A minibinder against pyridoxine/pyridoxamine 5'-phosphate oxidase

We start with a minibinder of 68 residues whose four helices sit against helices, strands and loops of its target, a bacterial pyridoxine/pyridoxamine 5'-phosphate oxidase.

Here is the target: MSDLSDIRREYTKGGLRRKDLPDNPMALFETWMTQAKEANLSDPTAMCVATVDENGQPFQRIVLLKRFDDTGFVFFTNLESRKAKQIAINKQISLLFPWHPLERQVAVLGEAEPLSMMEVAKYFISRPKDSQIAAWVSKQSSKITARQALEGKFNEMKAKFAQGEVPIPKFWGGFLVRPKSIEFWQGGEHRLHDRFIYTKAASEWQIDRLAP

And here is the starting design: SDQEFFEMLDTPAGIAFVEQMEAALEEAGKDEDLFQELLNKTVQKYEDSISDDHLEMLALLGMYMFHQ

The binder's first helix lies along the target helix that carries L150 and F154, and its second reaches L150 too. The third covers the target's P169 to F171 and extends to N78 and E80. The fourth runs from the target's T77 and W172 across to M157 and F161.

Every structure and every effect on binding here is computed, not measured. Each trial makes a substitution in the best design so far, which we call the reference, and only an improvement is carried forward.

In the first trial, the binder is modified through L60I, and its predicted affinity falls. In the fourth helix, L60 nestles against the target's M157, F161 and V166. Isoleucine keeps the first two but trades V166 for F124. It is just as hydrophobic, so the likely problem is shape, since it branches closer to the backbone.

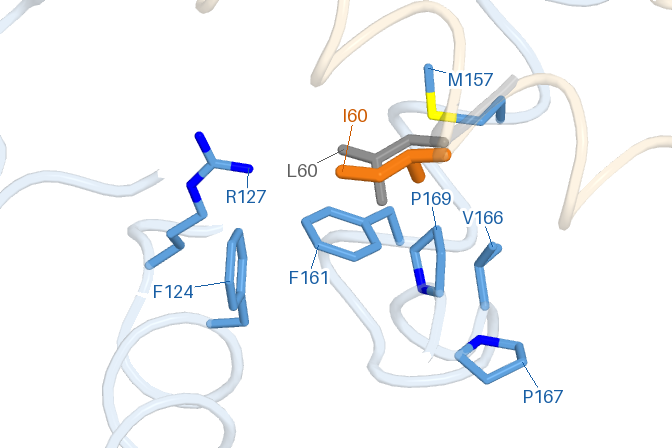
L60I beside target residues F124, M157, F161 and V166, with the old side chain gray, the new one orange and the target's residues blue. The close-ups each come from a single predicted structure, whose polar contacts are dashed; only those that persist from model to model count as bonds in the text.

With L60T, the modelled interface is likely far worse than the reference's. Threonine still meets the target's M157 and F161, but both it and the binder's Y64 lose V166, and new contacts elsewhere do not compensate. It shares isoleucine's early branch and is also smaller and polar, which may explain the larger loss.

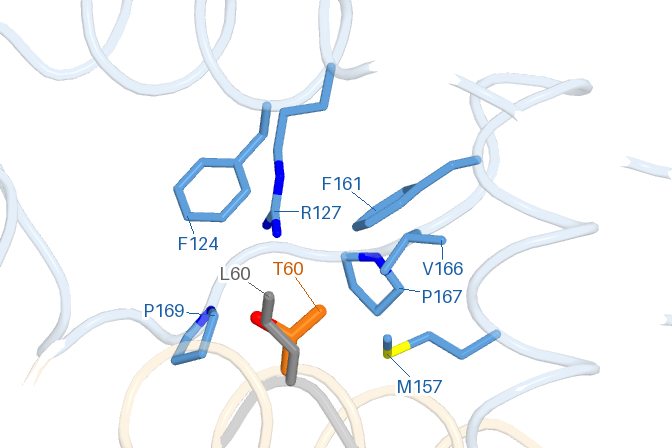
L60T beside the target's M157, F161 and V166.

Next comes L39Y, and predicted affinity worsens. Leucine and tyrosine at this third-helix position both lean on the target's F171, so the contacts do not explain the difference.

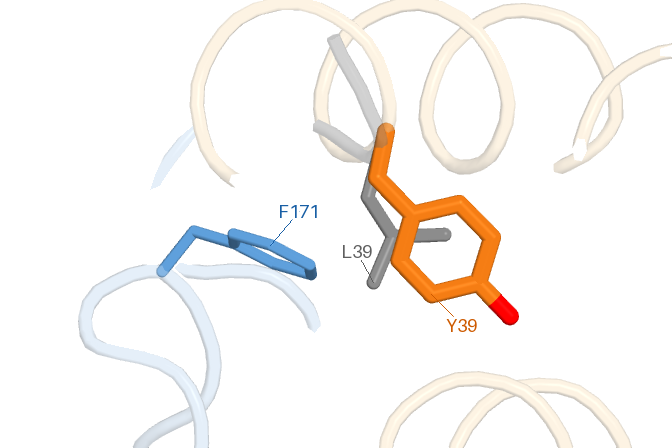
L39Y next to the target's F171.

Basically, L9F pushes computed binding downward. The new ring in the first helix touches the target's L150, as leucine did, while the binder's D2 slips off the target's F154. The extra bulk may shift the helix without finding a new partner.

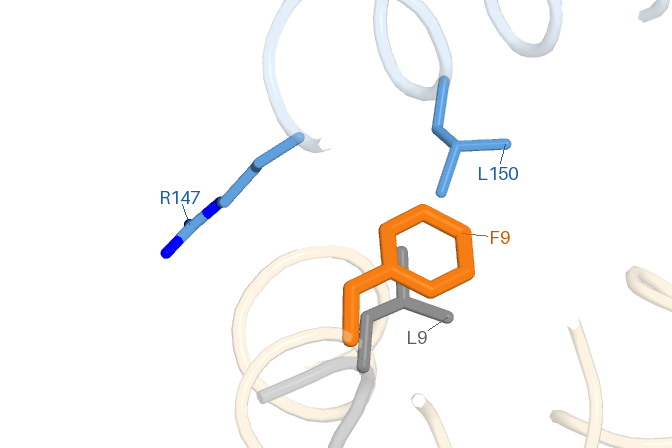
L9F with the target's R147 and L150.

Following A59L, the binder is expected to hold the target less tightly. This fourth-helix alanine touches only the target's F171, whereas leucine reaches P169 and W172 as well. Elsewhere, the binder's D52 gains contact with W172, but its E47 loses a hydrogen bond to the backbone of the target's R82. Perhaps the larger side chain crowds a spot that already fits closely.

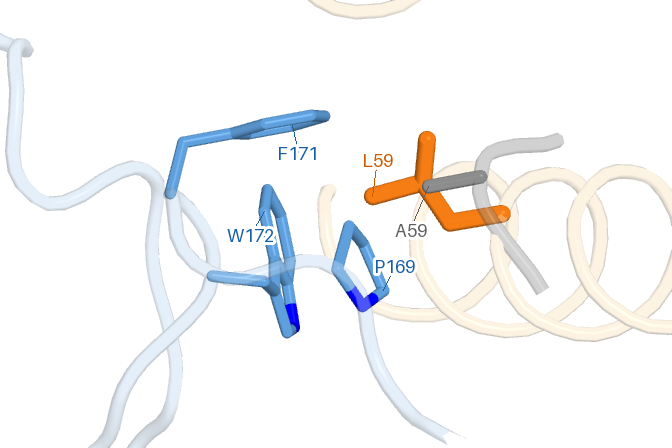
A59L among the target's P169, F171 and W172.

Carrying D52N, the binder is predicted to attach more firmly. In the fourth helix, D52 makes a hydrogen bond to the target's T77 and a salt bridge to K83. Asparagine hydrogen-bonds to both, adds a bond to the backbone of the target's F76, and settles against V63 and W172. An amide can donate hydrogen bonds and is easier to bury than a carboxylate, which plausibly outweighs the lost salt bridge. This design becomes the reference.

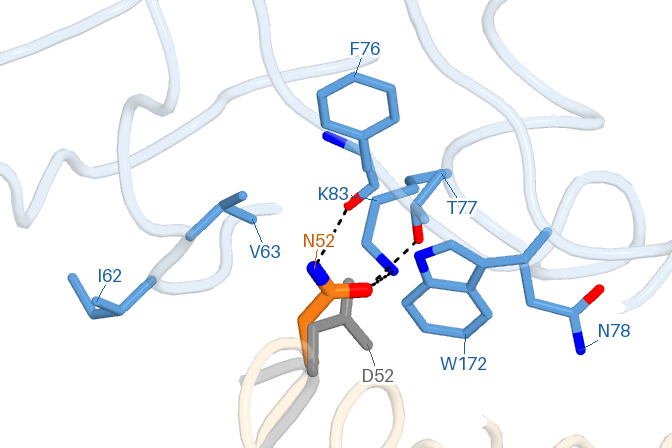
D52N with the target's V63, F76, T77, K83 and W172.

The binder is now modified through Q36W, and its predicted affinity falls sharply. In the third helix, Q36 lies against the target's P169 and K170 and hydrogen-bonds to the K170 backbone. Tryptophan keeps P169 and picks up F171, but lets go of K170. A larger surface is apparently no replacement for that well-placed amide.

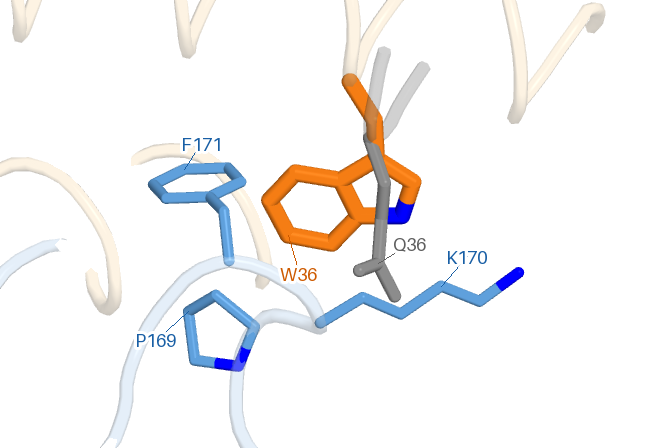
Q36W beside the target's P169, K170 and F171.

With N40E, the modelled interface is likely better than the reference's. Like asparagine, glutamate at this third-helix position hydrogen-bonds to the target's N78 and touches F171. It also rests against the target's E80, whose backbone gains a hydrogen bond with the binder's Q44. Two glutamates should not attract each other, so the benefit more likely comes from reach and a better fit along this loop. The reference now carries D52N and N40E.

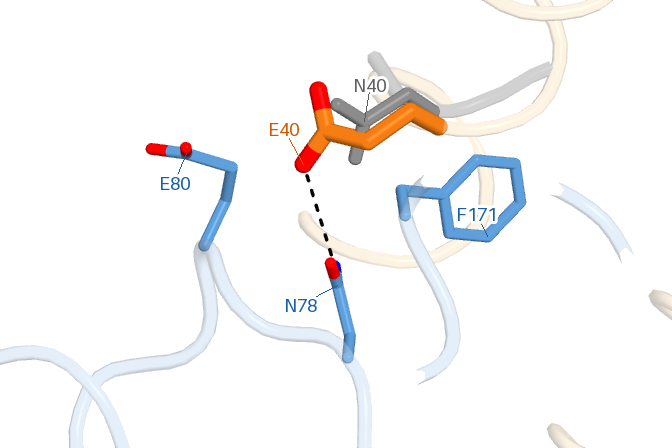
N40E with the target's N78, E80 and F171.

Next is F5V, and predicted affinity is roughly maintained. Valine in the first helix still reaches the target's F154, although the binder's Q68 loses a hydrogen bond to the target's K153. The aromatic ring seems dispensable, but with nothing gained, the reference keeps F5.

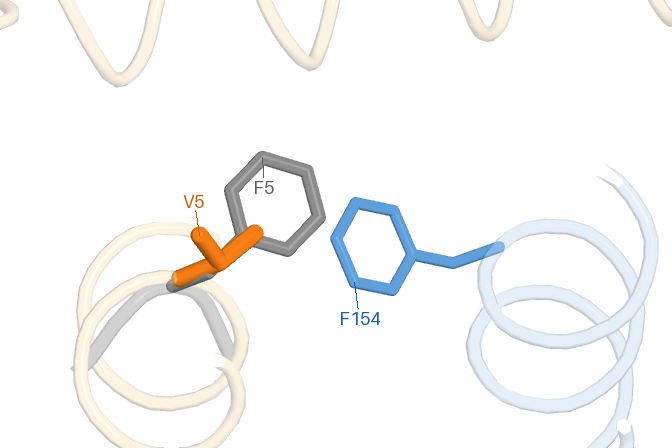
F5V next to the target's F154.

Put simply, E56M pushes predicted binding downward. In the reference, E56 on the fourth helix forms salt bridges with the target's K66 and R127, touches F124 and W172, and hydrogen-bonds to W172. Methionine keeps those aromatic neighbours and adds F76, but gives up the polar links. The binder's N52 also loses touch with W172, while its D53 gains a bond to the backbone of the target's L64. With two positive charges nearby, this site appears to prefer an acid.

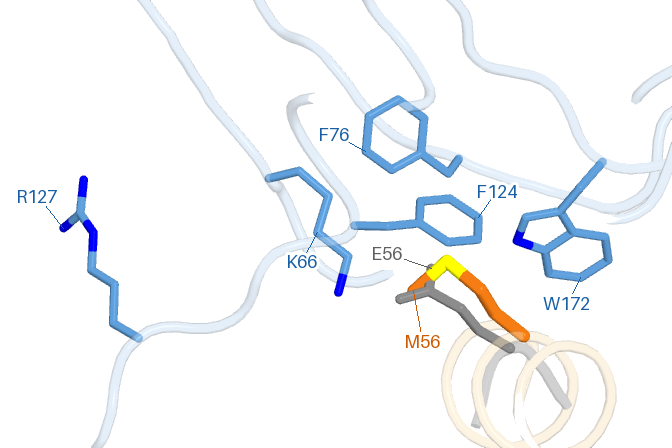
E56M among the target's K66, F76, F124, R127 and W172.

Following Q36W, tried again on the current reference, the binder is expected to bind far less tightly. The substitution removes the glutamine that touches the target's P169 and bonds to the K170 backbone. This time the variant cannot be placed reliably on the target, so we cannot say what the tryptophan touches.

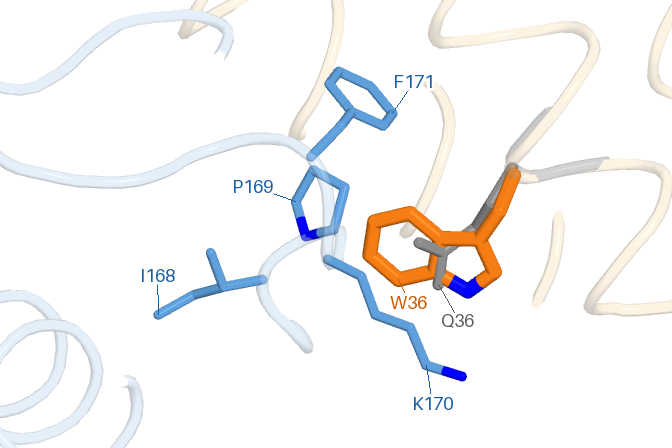
Q36W laid onto the earlier design's pose, with the target's I168, P169, K170 and F171.

Carrying E56L, the binder is predicted to attach less firmly. Leucine sits against the target's F76, T77 and W172, and the binder's N52 and D53 respond as they do with methionine. Again the salt bridges to the target's K66 and R127 and the hydrogen bond to W172 disappear, which strengthens the inference that nonpolar contact cannot replace them.

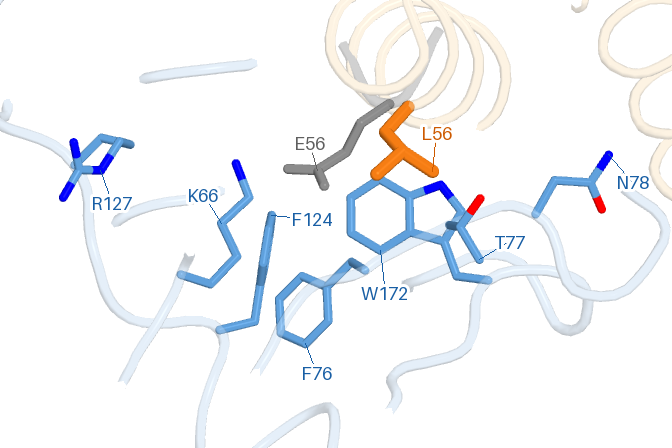
E56L among the target's K66, F76, T77, R127 and W172.

When the binder is modified through N52Q, its computed affinity drops steeply. Glutamine keeps the bond to the target's F76 backbone and the contact with W172, but loses V63 and T77. The binder's V43, Q44 and E47 also lose contacts with the target's N78, E80 and S81, respectively. The amide is the same, so one extra methylene seems enough to unsettle the neighbourhood.

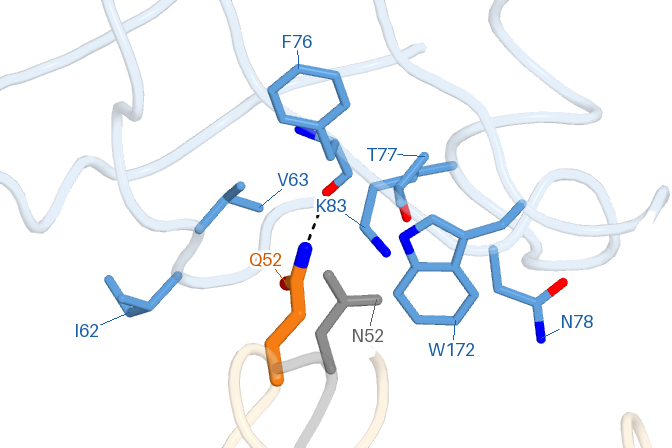
N52Q with the target's V63, F76, T77, N78 and W172.

With E40S, the modelled interface is likely worse than the reference's. Serine still touches the target's F171, but now bonds to N78 through its own backbone and no longer reaches E80. The binder's Q36 and Q44 gain some packing, while its E47 loses a salt bridge to the target's K83 and its Q68 loses the bond to K153. This fits the idea that reach matters at position 40.

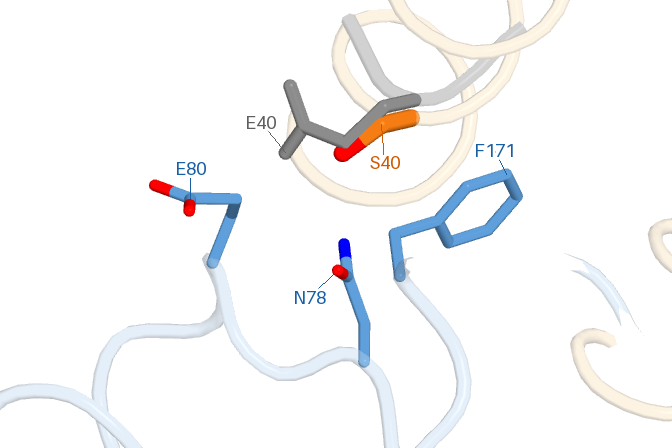
E40S beside the target's N78, E80 and F171.

We turn to D2M, and predicted affinity worsens greatly. Near the start of the first helix, D2 touches the target's F154 and forms a salt bridge with K158. Methionine leaves K158 and lies against E151 and F154. Contacts shift further away too: some appear, but the binder's L9 and V18 come off the target's L150, and its L61 comes off K153. The charge pair may help hold this side of the binder in register.

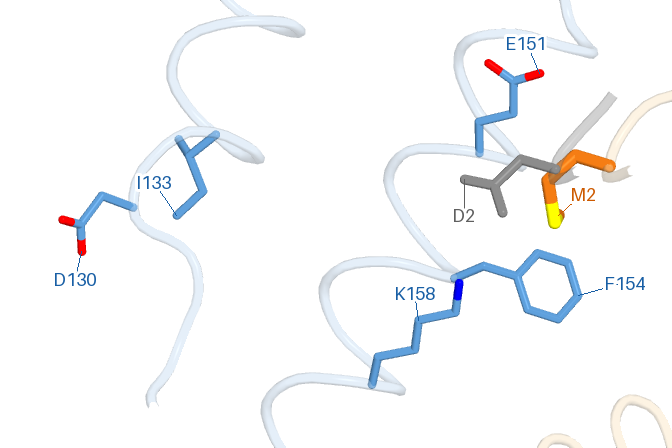
D2M with the target's E151, F154 and K158.

Basically, N52D pushes computed binding downward. Restoring aspartate brings back the salt bridge to the target's K83 and keeps the bond to T77, but forfeits V63, W172 and the F76 backbone. The binder's E47 also loses its own bridge to K83. So the predicted preference for asparagine holds with E40 in place.

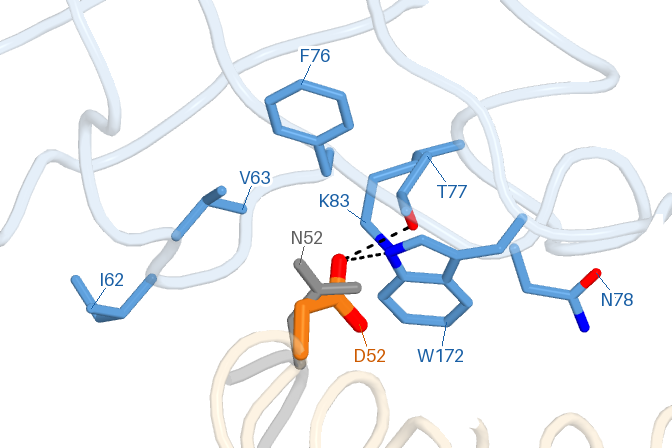
N52D beside the target's V63, F76, T77, K83 and W172.

The best design overall carries D52N and N40E. It is predicted to bind far better than the starting design, and its interface is modelled with confidence.

Here is its sequence: SDQEFFEMLDTPAGIAFVEQMEAALEEAGKDEDLFQELLEKTVQKYEDSISNDHLEMLALLGMYMFHQ

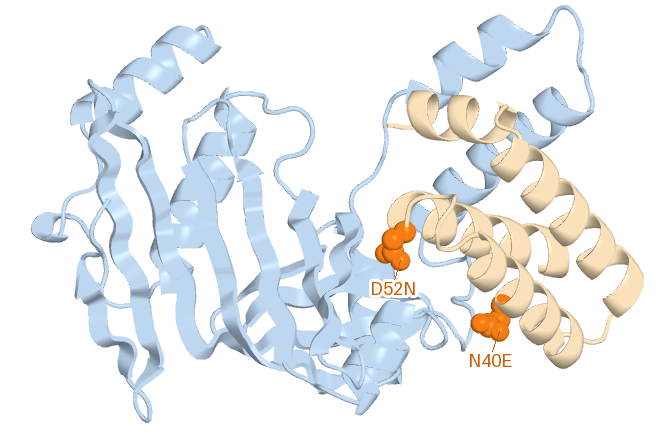
The whole final complex, with the target pale blue, the binder pale orange, and the binder's changed side chains, E40 and N52, as orange spheres.

So what does this target want from a binder? The predictions favor polar side chains of the right length and charge. At binder position 52, they favor asparagine, which fits against the target's V63, F76, T77 and W172, over either the charged aspartate or the longer glutamine. At 40, they favor glutamate, reaching the target's N78 and E80, over shorter side chains. They also favor keeping glutamine at 36 for the target's K170 backbone, glutamate at 56 for K66 and R127, and aspartate at 2 for K158.

Among the binder's nonpolar positions, the predictions favor leucine at 60, against the target's M157, F161 and V166, along with leucines at 9 and 39 and a small alanine at 59. Position 5 accepts valine about as well as phenylalanine. What they advise against is an early-branching side chain at 60, extra bulk at 9, 39 or 59, and trading the polar links at 2, 36 or 56 for hydrophobic surface.